The target is a DUF2188 domain-containing protein from Pleomorphomonadaceae, possibly a single domain of it.

Target sequence: MARHRYYVVAIDEQWAVKGDDDACIRCATEDEAVCTAKKVARQHHRSGDVSEVIVPDPHGYPRTAWSCG

Starting binder sequence: SPKNVEFLARKTEKMVQIMINILRDLIEEHPQNAEKLREGIRELERIKKEADDKKELIMRIEEDENGKMNVSIRVRPLH

The two are predicted to dock like this:
Amino acid sequence: MARHRYYVVAIDEQWAVKGDDDACIRCATEDEAVCTAKKVARQHHRSGDVSEVIVPDPHGYPRTAWSCG
Amino acid sequence: SPKNVEFLARKTEKMVQIMINILRDLIEEHPQNAEKLREGIRELERIKKEADDKKELIMRIEEDENGKMNVSIRVRPLH
Repeated sequence: MARHRYYVVAIDEQWAVKGDDDACIRCATEDEAVCTAKKVARQHHRSGDVSEVIVPDPHGYPRTAWSCG
Repeated sequence: SPKNVEFLARKTEKMVQIMINILRDLIEEHPQNAEKLREGIRELERIKKEADDKKELIMRIEEDENGKMNVSIRVRPLH
């Protein structure tokens, strides 16, 4: 059982999901980034691992938007 | 509205399988794009059989303003 974290970050007027496993997902919007991060995290959960998606709140602070395990 | 997502990850069996499963989930969400999504799955299945941790996999999923999707997959050396 491994732990996976996916961080939603804003970069150069675009959005990205950065994973602990060197994965990088570039997206046009925050909603796409969050949705895609959840899809990837869910696949890890299906394989028995723990995962979470971390997003900025309205003030820019990180918060867990989705977790399982 | 036009959207695009670009996955960049090591070409490991696990990451290729995750990408396959994501495309399978997208078929359920966008059945009108099933043919294009299945083309991407077939390409990823071929890539999965050629394990090579010295390469990166790049998958782009694009959706135009009419909801028509395209999937492109590239493999490149790590560097």

All structures and changes in binding described here were predicted by computation, and none was observed in an experiment.

The first mutant carried V5G, in the binder's first strand, where the valine had rested against target C27. Predicted affinity was far lower, and the model found no reliable placement for the binder. Glycine has no side chain and loosens a strand, so both packing and backbone order probably suffered. The starting design remained the incumbent.

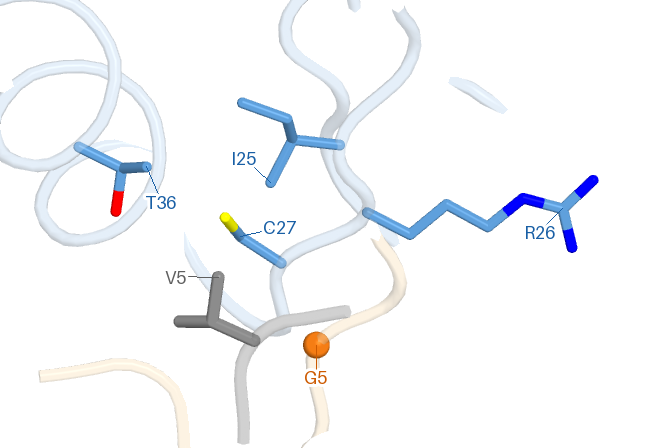
V5G beside target I25, R26, C27 and T36, with the old side chain in gray, the new in orange and target residues in blue. Each close-up shows one of several predicted models, with close polar atoms joined by dashes; the text counts only contacts that most of the models share.

F7T changed a residue on the same strand whose ring lay against target I25 and T36. The edit was predicted to diminish binding, and the bound arrangement became uncertain. Threonine suits a strand, but it is presumably too small and polar to cover this largely nonpolar patch.

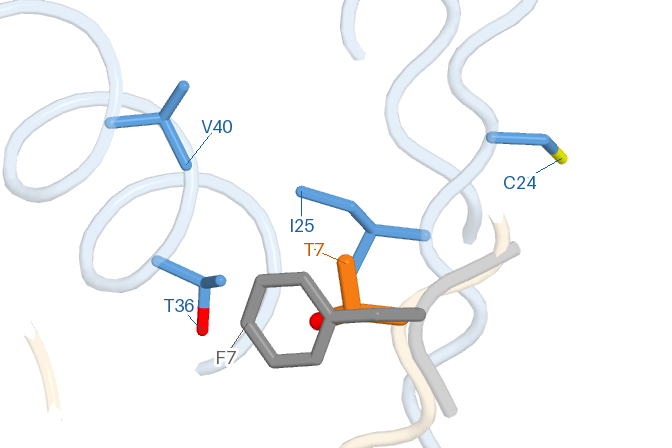
F7T with target C24, I25, T36 and V40.

The next mutant combined N4Q and I18E. Binder N4, on the strand, had only grazed target R26, C27, A28 and E32, while I18, on the first helix, pressed against target Q43 and H44. Predicted affinity fell steeply, and no dependable complex emerged. A charge in place of a packed hydrocarbon is a likely cost, although the edits were not separated.

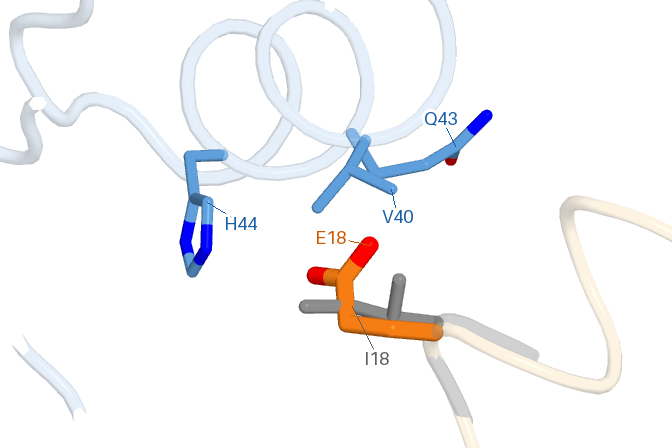
I18E, laid onto the earlier design's pose, with target V40, Q43 and H44.

N21R replaced a helix residue that both hydrogen-bonded to target Q43 and lay against it. This was predicted to diminish binding greatly, and the model could not settle on a docked position. Arginine may be too long for so close an approach, and its charge would face a helix already bearing target R42 and R46.

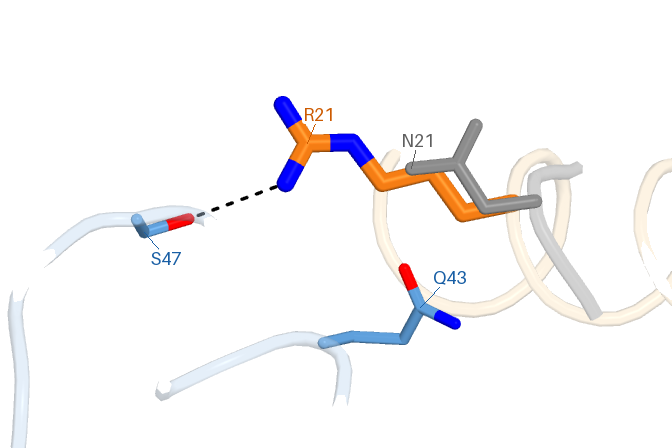
N21R with target Q43 and S47.

K3I lay in the loop before the binder's strand, where the lysine had leaned on target E32. Predicted affinity was higher, and this mutant became the incumbent. The isoleucine itself hardly reached E32, but binder N4 gained a backbone hydrogen bond to that residue and binder V5 now packed against it. The benefit seems to have been indirect, through better seating of the start of the strand.

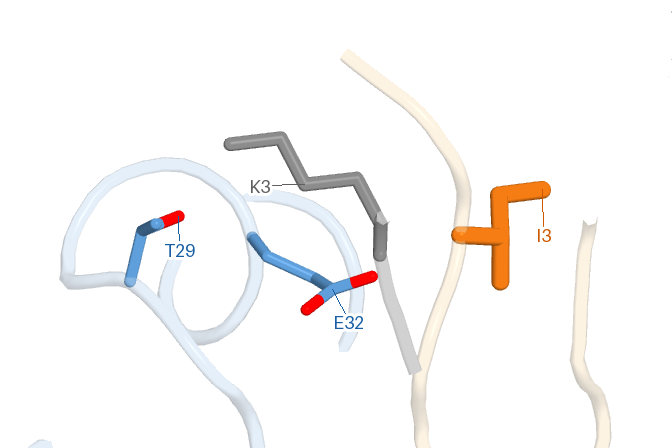
K3I with target T29 and E32.

E6L altered a strand residue that held target R26 by both a backbone hydrogen bond and a salt bridge. The mutant had much lower predicted affinity. Leucine kept the backbone bond and lay along the arginine, but could not pair with its charge. Nonpolar contact was evidently a poor substitute for the salt bridge.

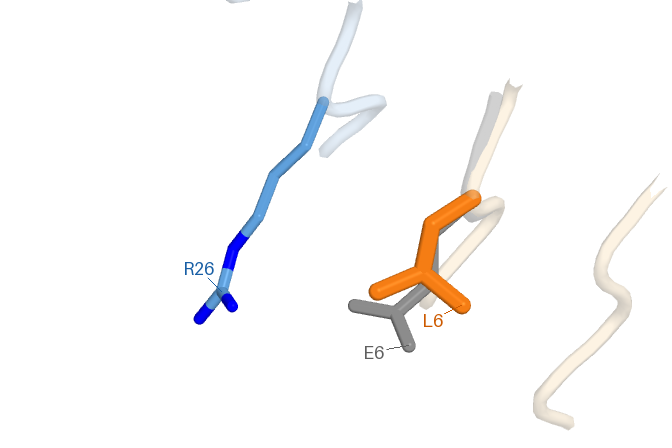
E6L with target R26.

A9S added a hydroxyl to a strand residue that touched target A23. Predicted affinity was essentially unchanged, and the incumbent stayed. Serine made the same contact, suggesting that either small side chain could serve here.

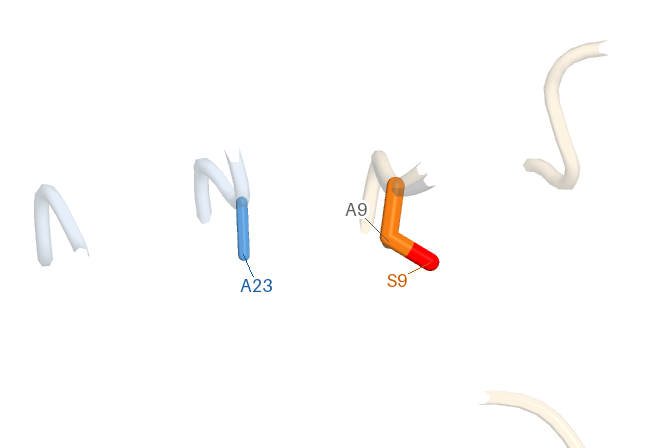
A9S with target A23.

N4D was then paired with I18V. Binder N4 had a backbone hydrogen bond to target E32, and I18 sat against target Q43 and H44. Together the edits were predicted to diminish binding. Aspartate retained the backbone bond, while valine kept Q43 but lost H44. Either the shorter reach or a negative charge near E32 could have been responsible.

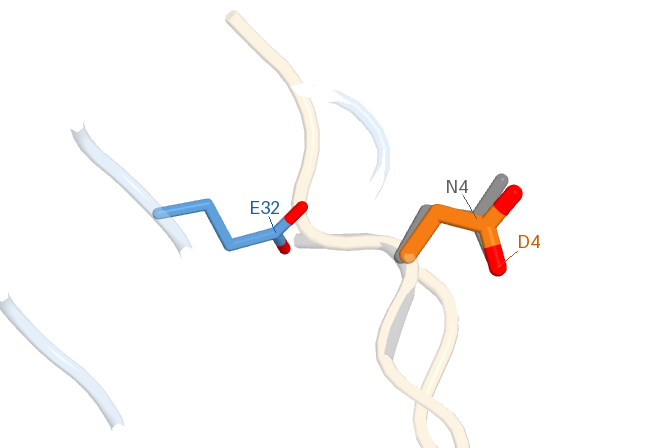
N4D with target E32.

F7A removed the binder ring that covered target I25 and T36. Predicted affinity dropped sharply, leaving no trustworthy model of the complex. Alanine offers even less bulk than threonine and fared worse against its incumbent, consistent with a site that needs filling.

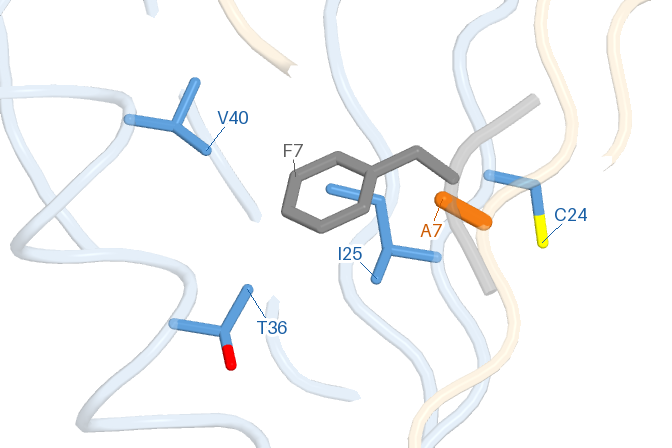
F7A with target C24, I25, T36 and V40.

N21D exchanged the binder amide that hydrogen-bonded to target Q43 for a carboxylate of similar size. Predicted affinity was lower. Aspartate still touched Q43, but the hydrogen bond was gone. Unlike asparagine, its side chain cannot ordinarily donate such a bond, which may explain the loss.

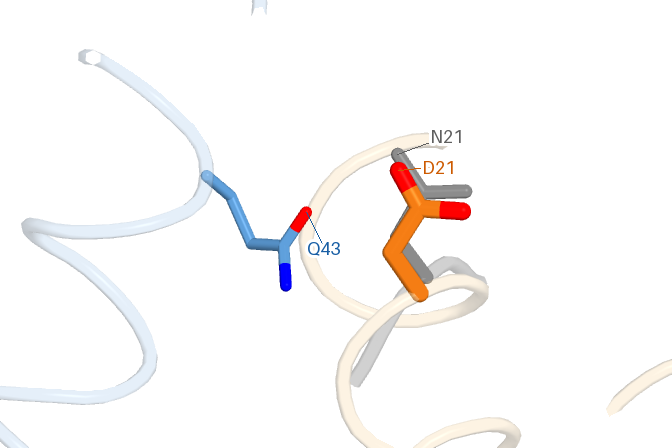
N21D with target Q43.

Another mutant joined I18H and I22A on the binder's helix, where I18 had met target Q43 and H44, and I22 had met target V40. The pair was predicted to diminish binding severely, and the binder's placement became unreliable. Two aliphatic side chains had given way to a polar ring and a methyl group, probably disrupting the packing between the helices, though the cost could not be divided between them.

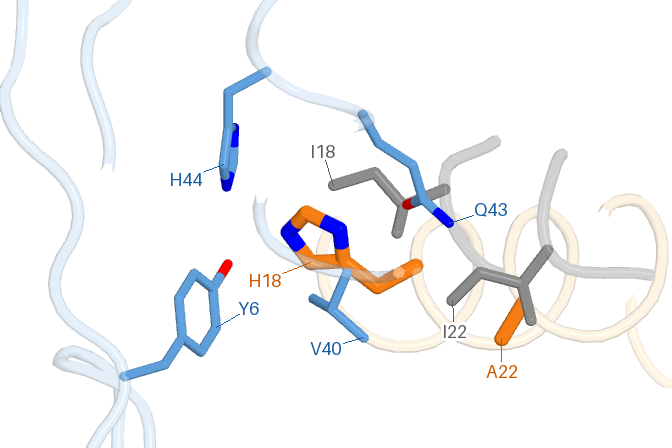
I18H and I22A with target Y6, V40, Q43 and H44.

N21Q lengthened by one methylene the binder side chain that hydrogen-bonded to target Q43. Predicted affinity was far lower. Glutamine stayed in contact with Q43 but made no hydrogen bond. As with arginine, extra length seemed to fit this spot poorly, even though the amide chemistry was preserved.

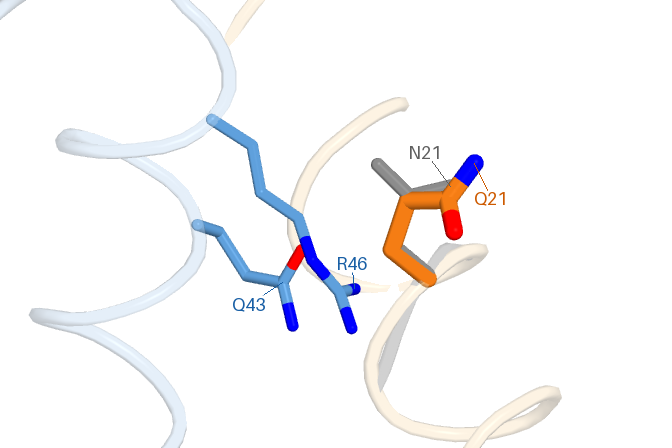
N21Q with target Q43 and R46.

L26F and E29D came together farther along the helix. Binder L26 had just brushed target K39, and E29 formed a salt bridge with that lysine. The mutant was predicted to diminish binding. Phenylalanine packed against K39 and aspartate kept the salt bridge, but binder D25 lost its own bridge to target R46. The shorter acid may have pulled the helix out of position, although neither edit was tested alone.

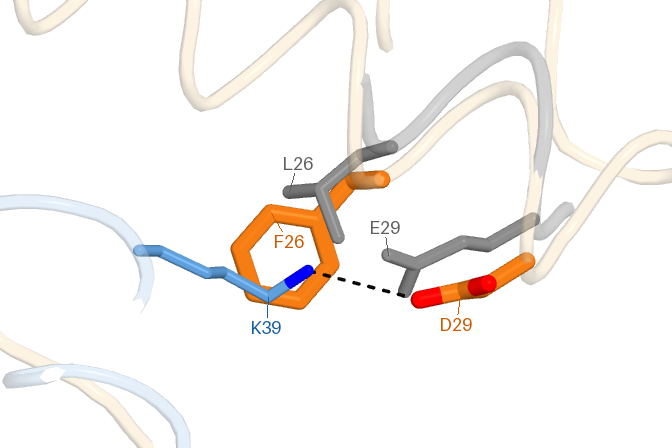
E29D and L26F with target K39.

N4L accompanied I18V in the next mutant, changing the binder residues that had bonded through the backbone to target E32 and rested on target Q43 and H44, respectively. Predicted affinity was much lower. Leucine lost the backbone bond and only skimmed target R26, C27, A28 and E32, while valine touched target V40 and Q43 but missed H44. The loss exceeded that of N4D with I18V, suggesting that leucine suited position 4 less well than aspartate.

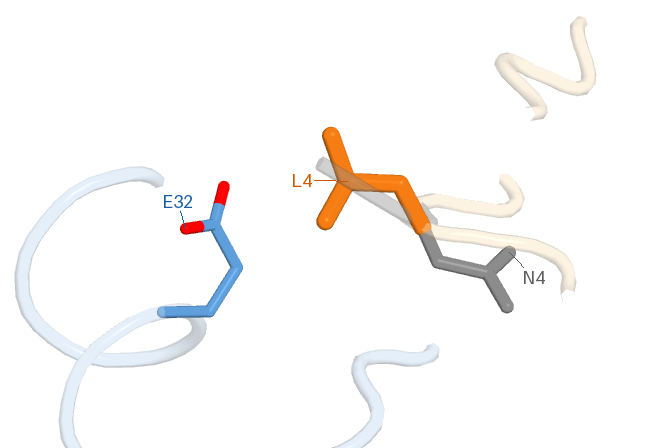
N4L with target E32.

I18H was next made alone, replacing the binder isoleucine that lay against target Q43 and H44. It was predicted to diminish binding greatly, and no convincing docked structure resulted. Histidine was therefore enough to cause a large loss without I22A. Its flat, polar ring probably could not reproduce the fit of a branched hydrocarbon.

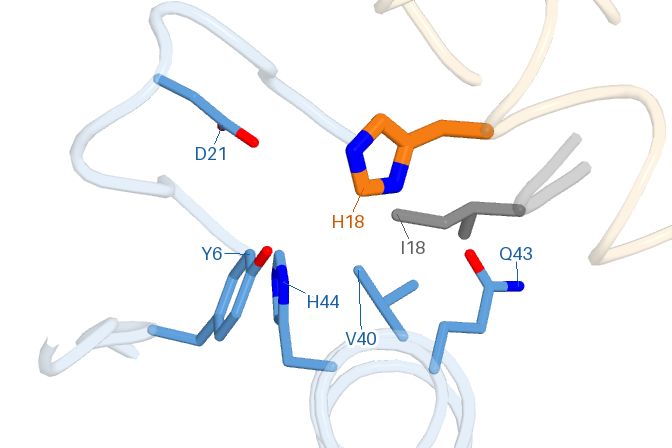
I18H with target Y6, D21, V40, Q43 and H44.

V5I added one carbon to the strand residue lying against target C27 and E32. The edit was predicted to boost binding, and the mutant, which retained K3I, became the incumbent. Isoleucine kept the E32 contact but not C27. Binder F7 traded target T36 for V40, and binder I18 also reached V40, while binder D25 lost its bonds to target Q43 and R46. A shift toward closer nonpolar packing around V40 may have outweighed those polar losses.

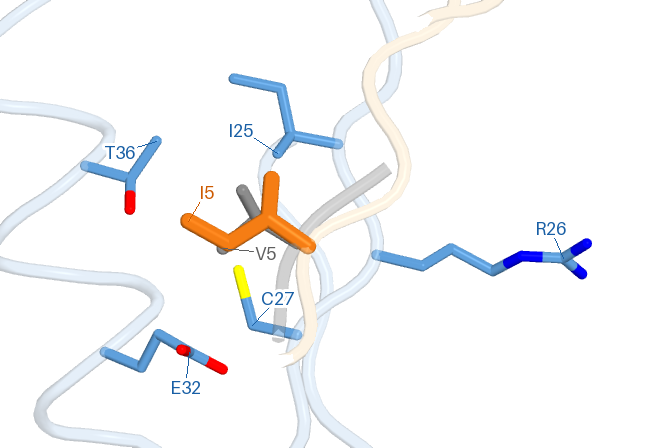
V5I with target I25, R26, C27, E32 and T36.

I18V was then combined with I27M. Binder I18 now rested on target V40, Q43 and H44, whereas I27 had no persistent contact with the target. Predicted affinity was lower. Methionine likewise made no lasting contact, and valine only grazed V40 and Q43. Binder K14 lost both its contact with target H44 and its salt bridge to target D49, although binder D25 gained bridges to target R42 and R46. The shorter side chain plausibly loosened this end of the helix, but an effect of I27M could not be excluded.

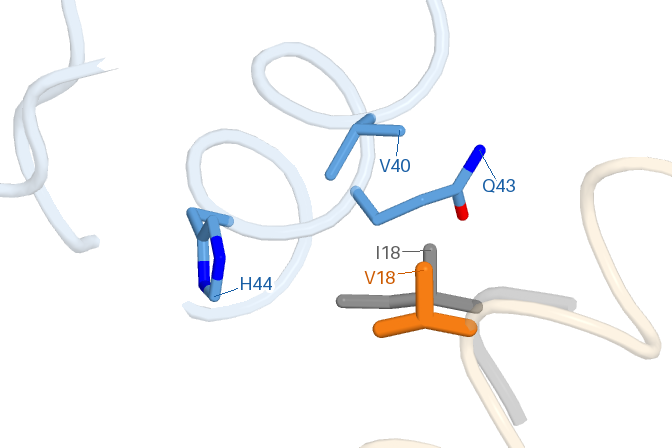
I18V with target V40, Q43 and H44.

N21G and L26F were made together on the helix. Binder N21 had hydrogen-bonded to target Q43 and packed against it, while L26 had no stable target contact in this incumbent. Predicted affinity was higher, and the mutant became the new incumbent. Glycine bonded to Q43 through its backbone, and phenylalanine lay against target K39. Binder I22 gained contact with target K39 and V40, and binder D25 regained its hydrogen bond to Q43, though binder K14 left target H44 and I18 left V40. Removing a side chain may have let the helices draw closer as the ring covered the lysine's hydrocarbon stem, but neither edit can be credited alone.

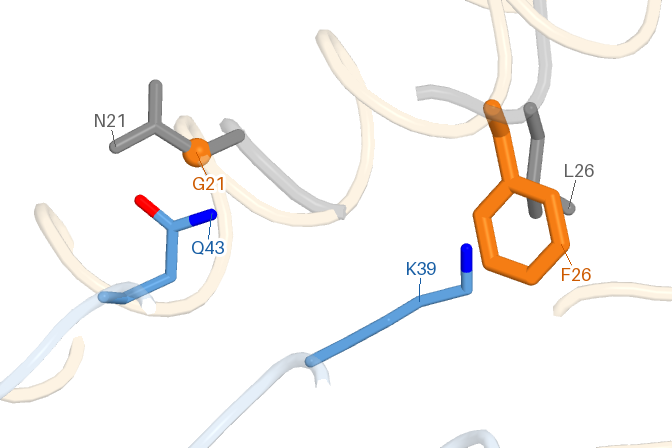
N21G and L26F with target K39 and Q43.

That mutant was the best design overall. It carried K3I, V5I, N21G and L26F, had far higher predicted affinity than the starting design, and was modelled with a confident interface.

Final binder sequence: SPINIEFLARKTEKMVQIMIGILRDFIEEHPQNAEKLREGIRELERIKKEADDKKELIMRIEEDENGKMNVSIRVRPLH

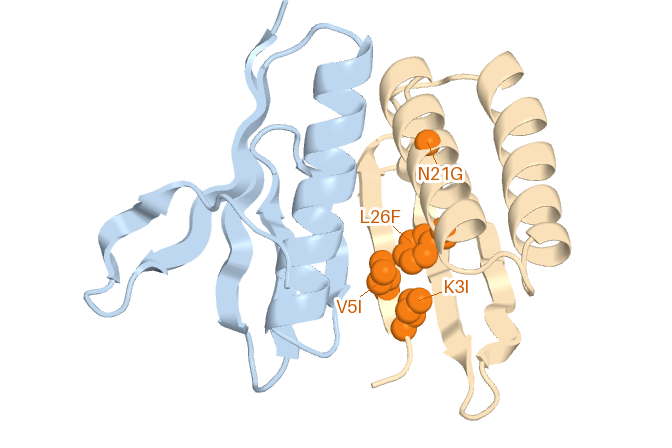
The final complex, with the target in pale blue, the binder in pale orange and the side chains that differ from the start as orange spheres.

The predictions favored a binder that paired one strand with the target's strand and laid a helix against the target's helix. On the strand, the backbones of binder positions 6 and 8 bonded to target R26 and C24, and that of position 4 to target E32. The preferred side chains were isoleucine at 3 and 5, glutamate at 6 facing target R26, and a large hydrophobic ring at 7 over target I25 and V40. Position 9 accepted alanine or serine.

On the helix, the predictions favored isoleucine at 18 against target Q43 and H44, with I22 retained over target V40. Glycine at 21 together with phenylalanine at 26 did best, and asparagine at 21 outperformed aspartate, glutamine and arginine. The final model also paired binder R10, K14, D25 and E29 with target D22, D49, R46 and K39, respectively, though these salt bridges were not tested individually. The changes to avoid were glycine at 5, loss of the acid at 6, small residues at 7, histidine at 18 and long side chains at 21. Valine or glutamate at 18 was also suspect, since each appeared only in combinations with lower predicted affinity.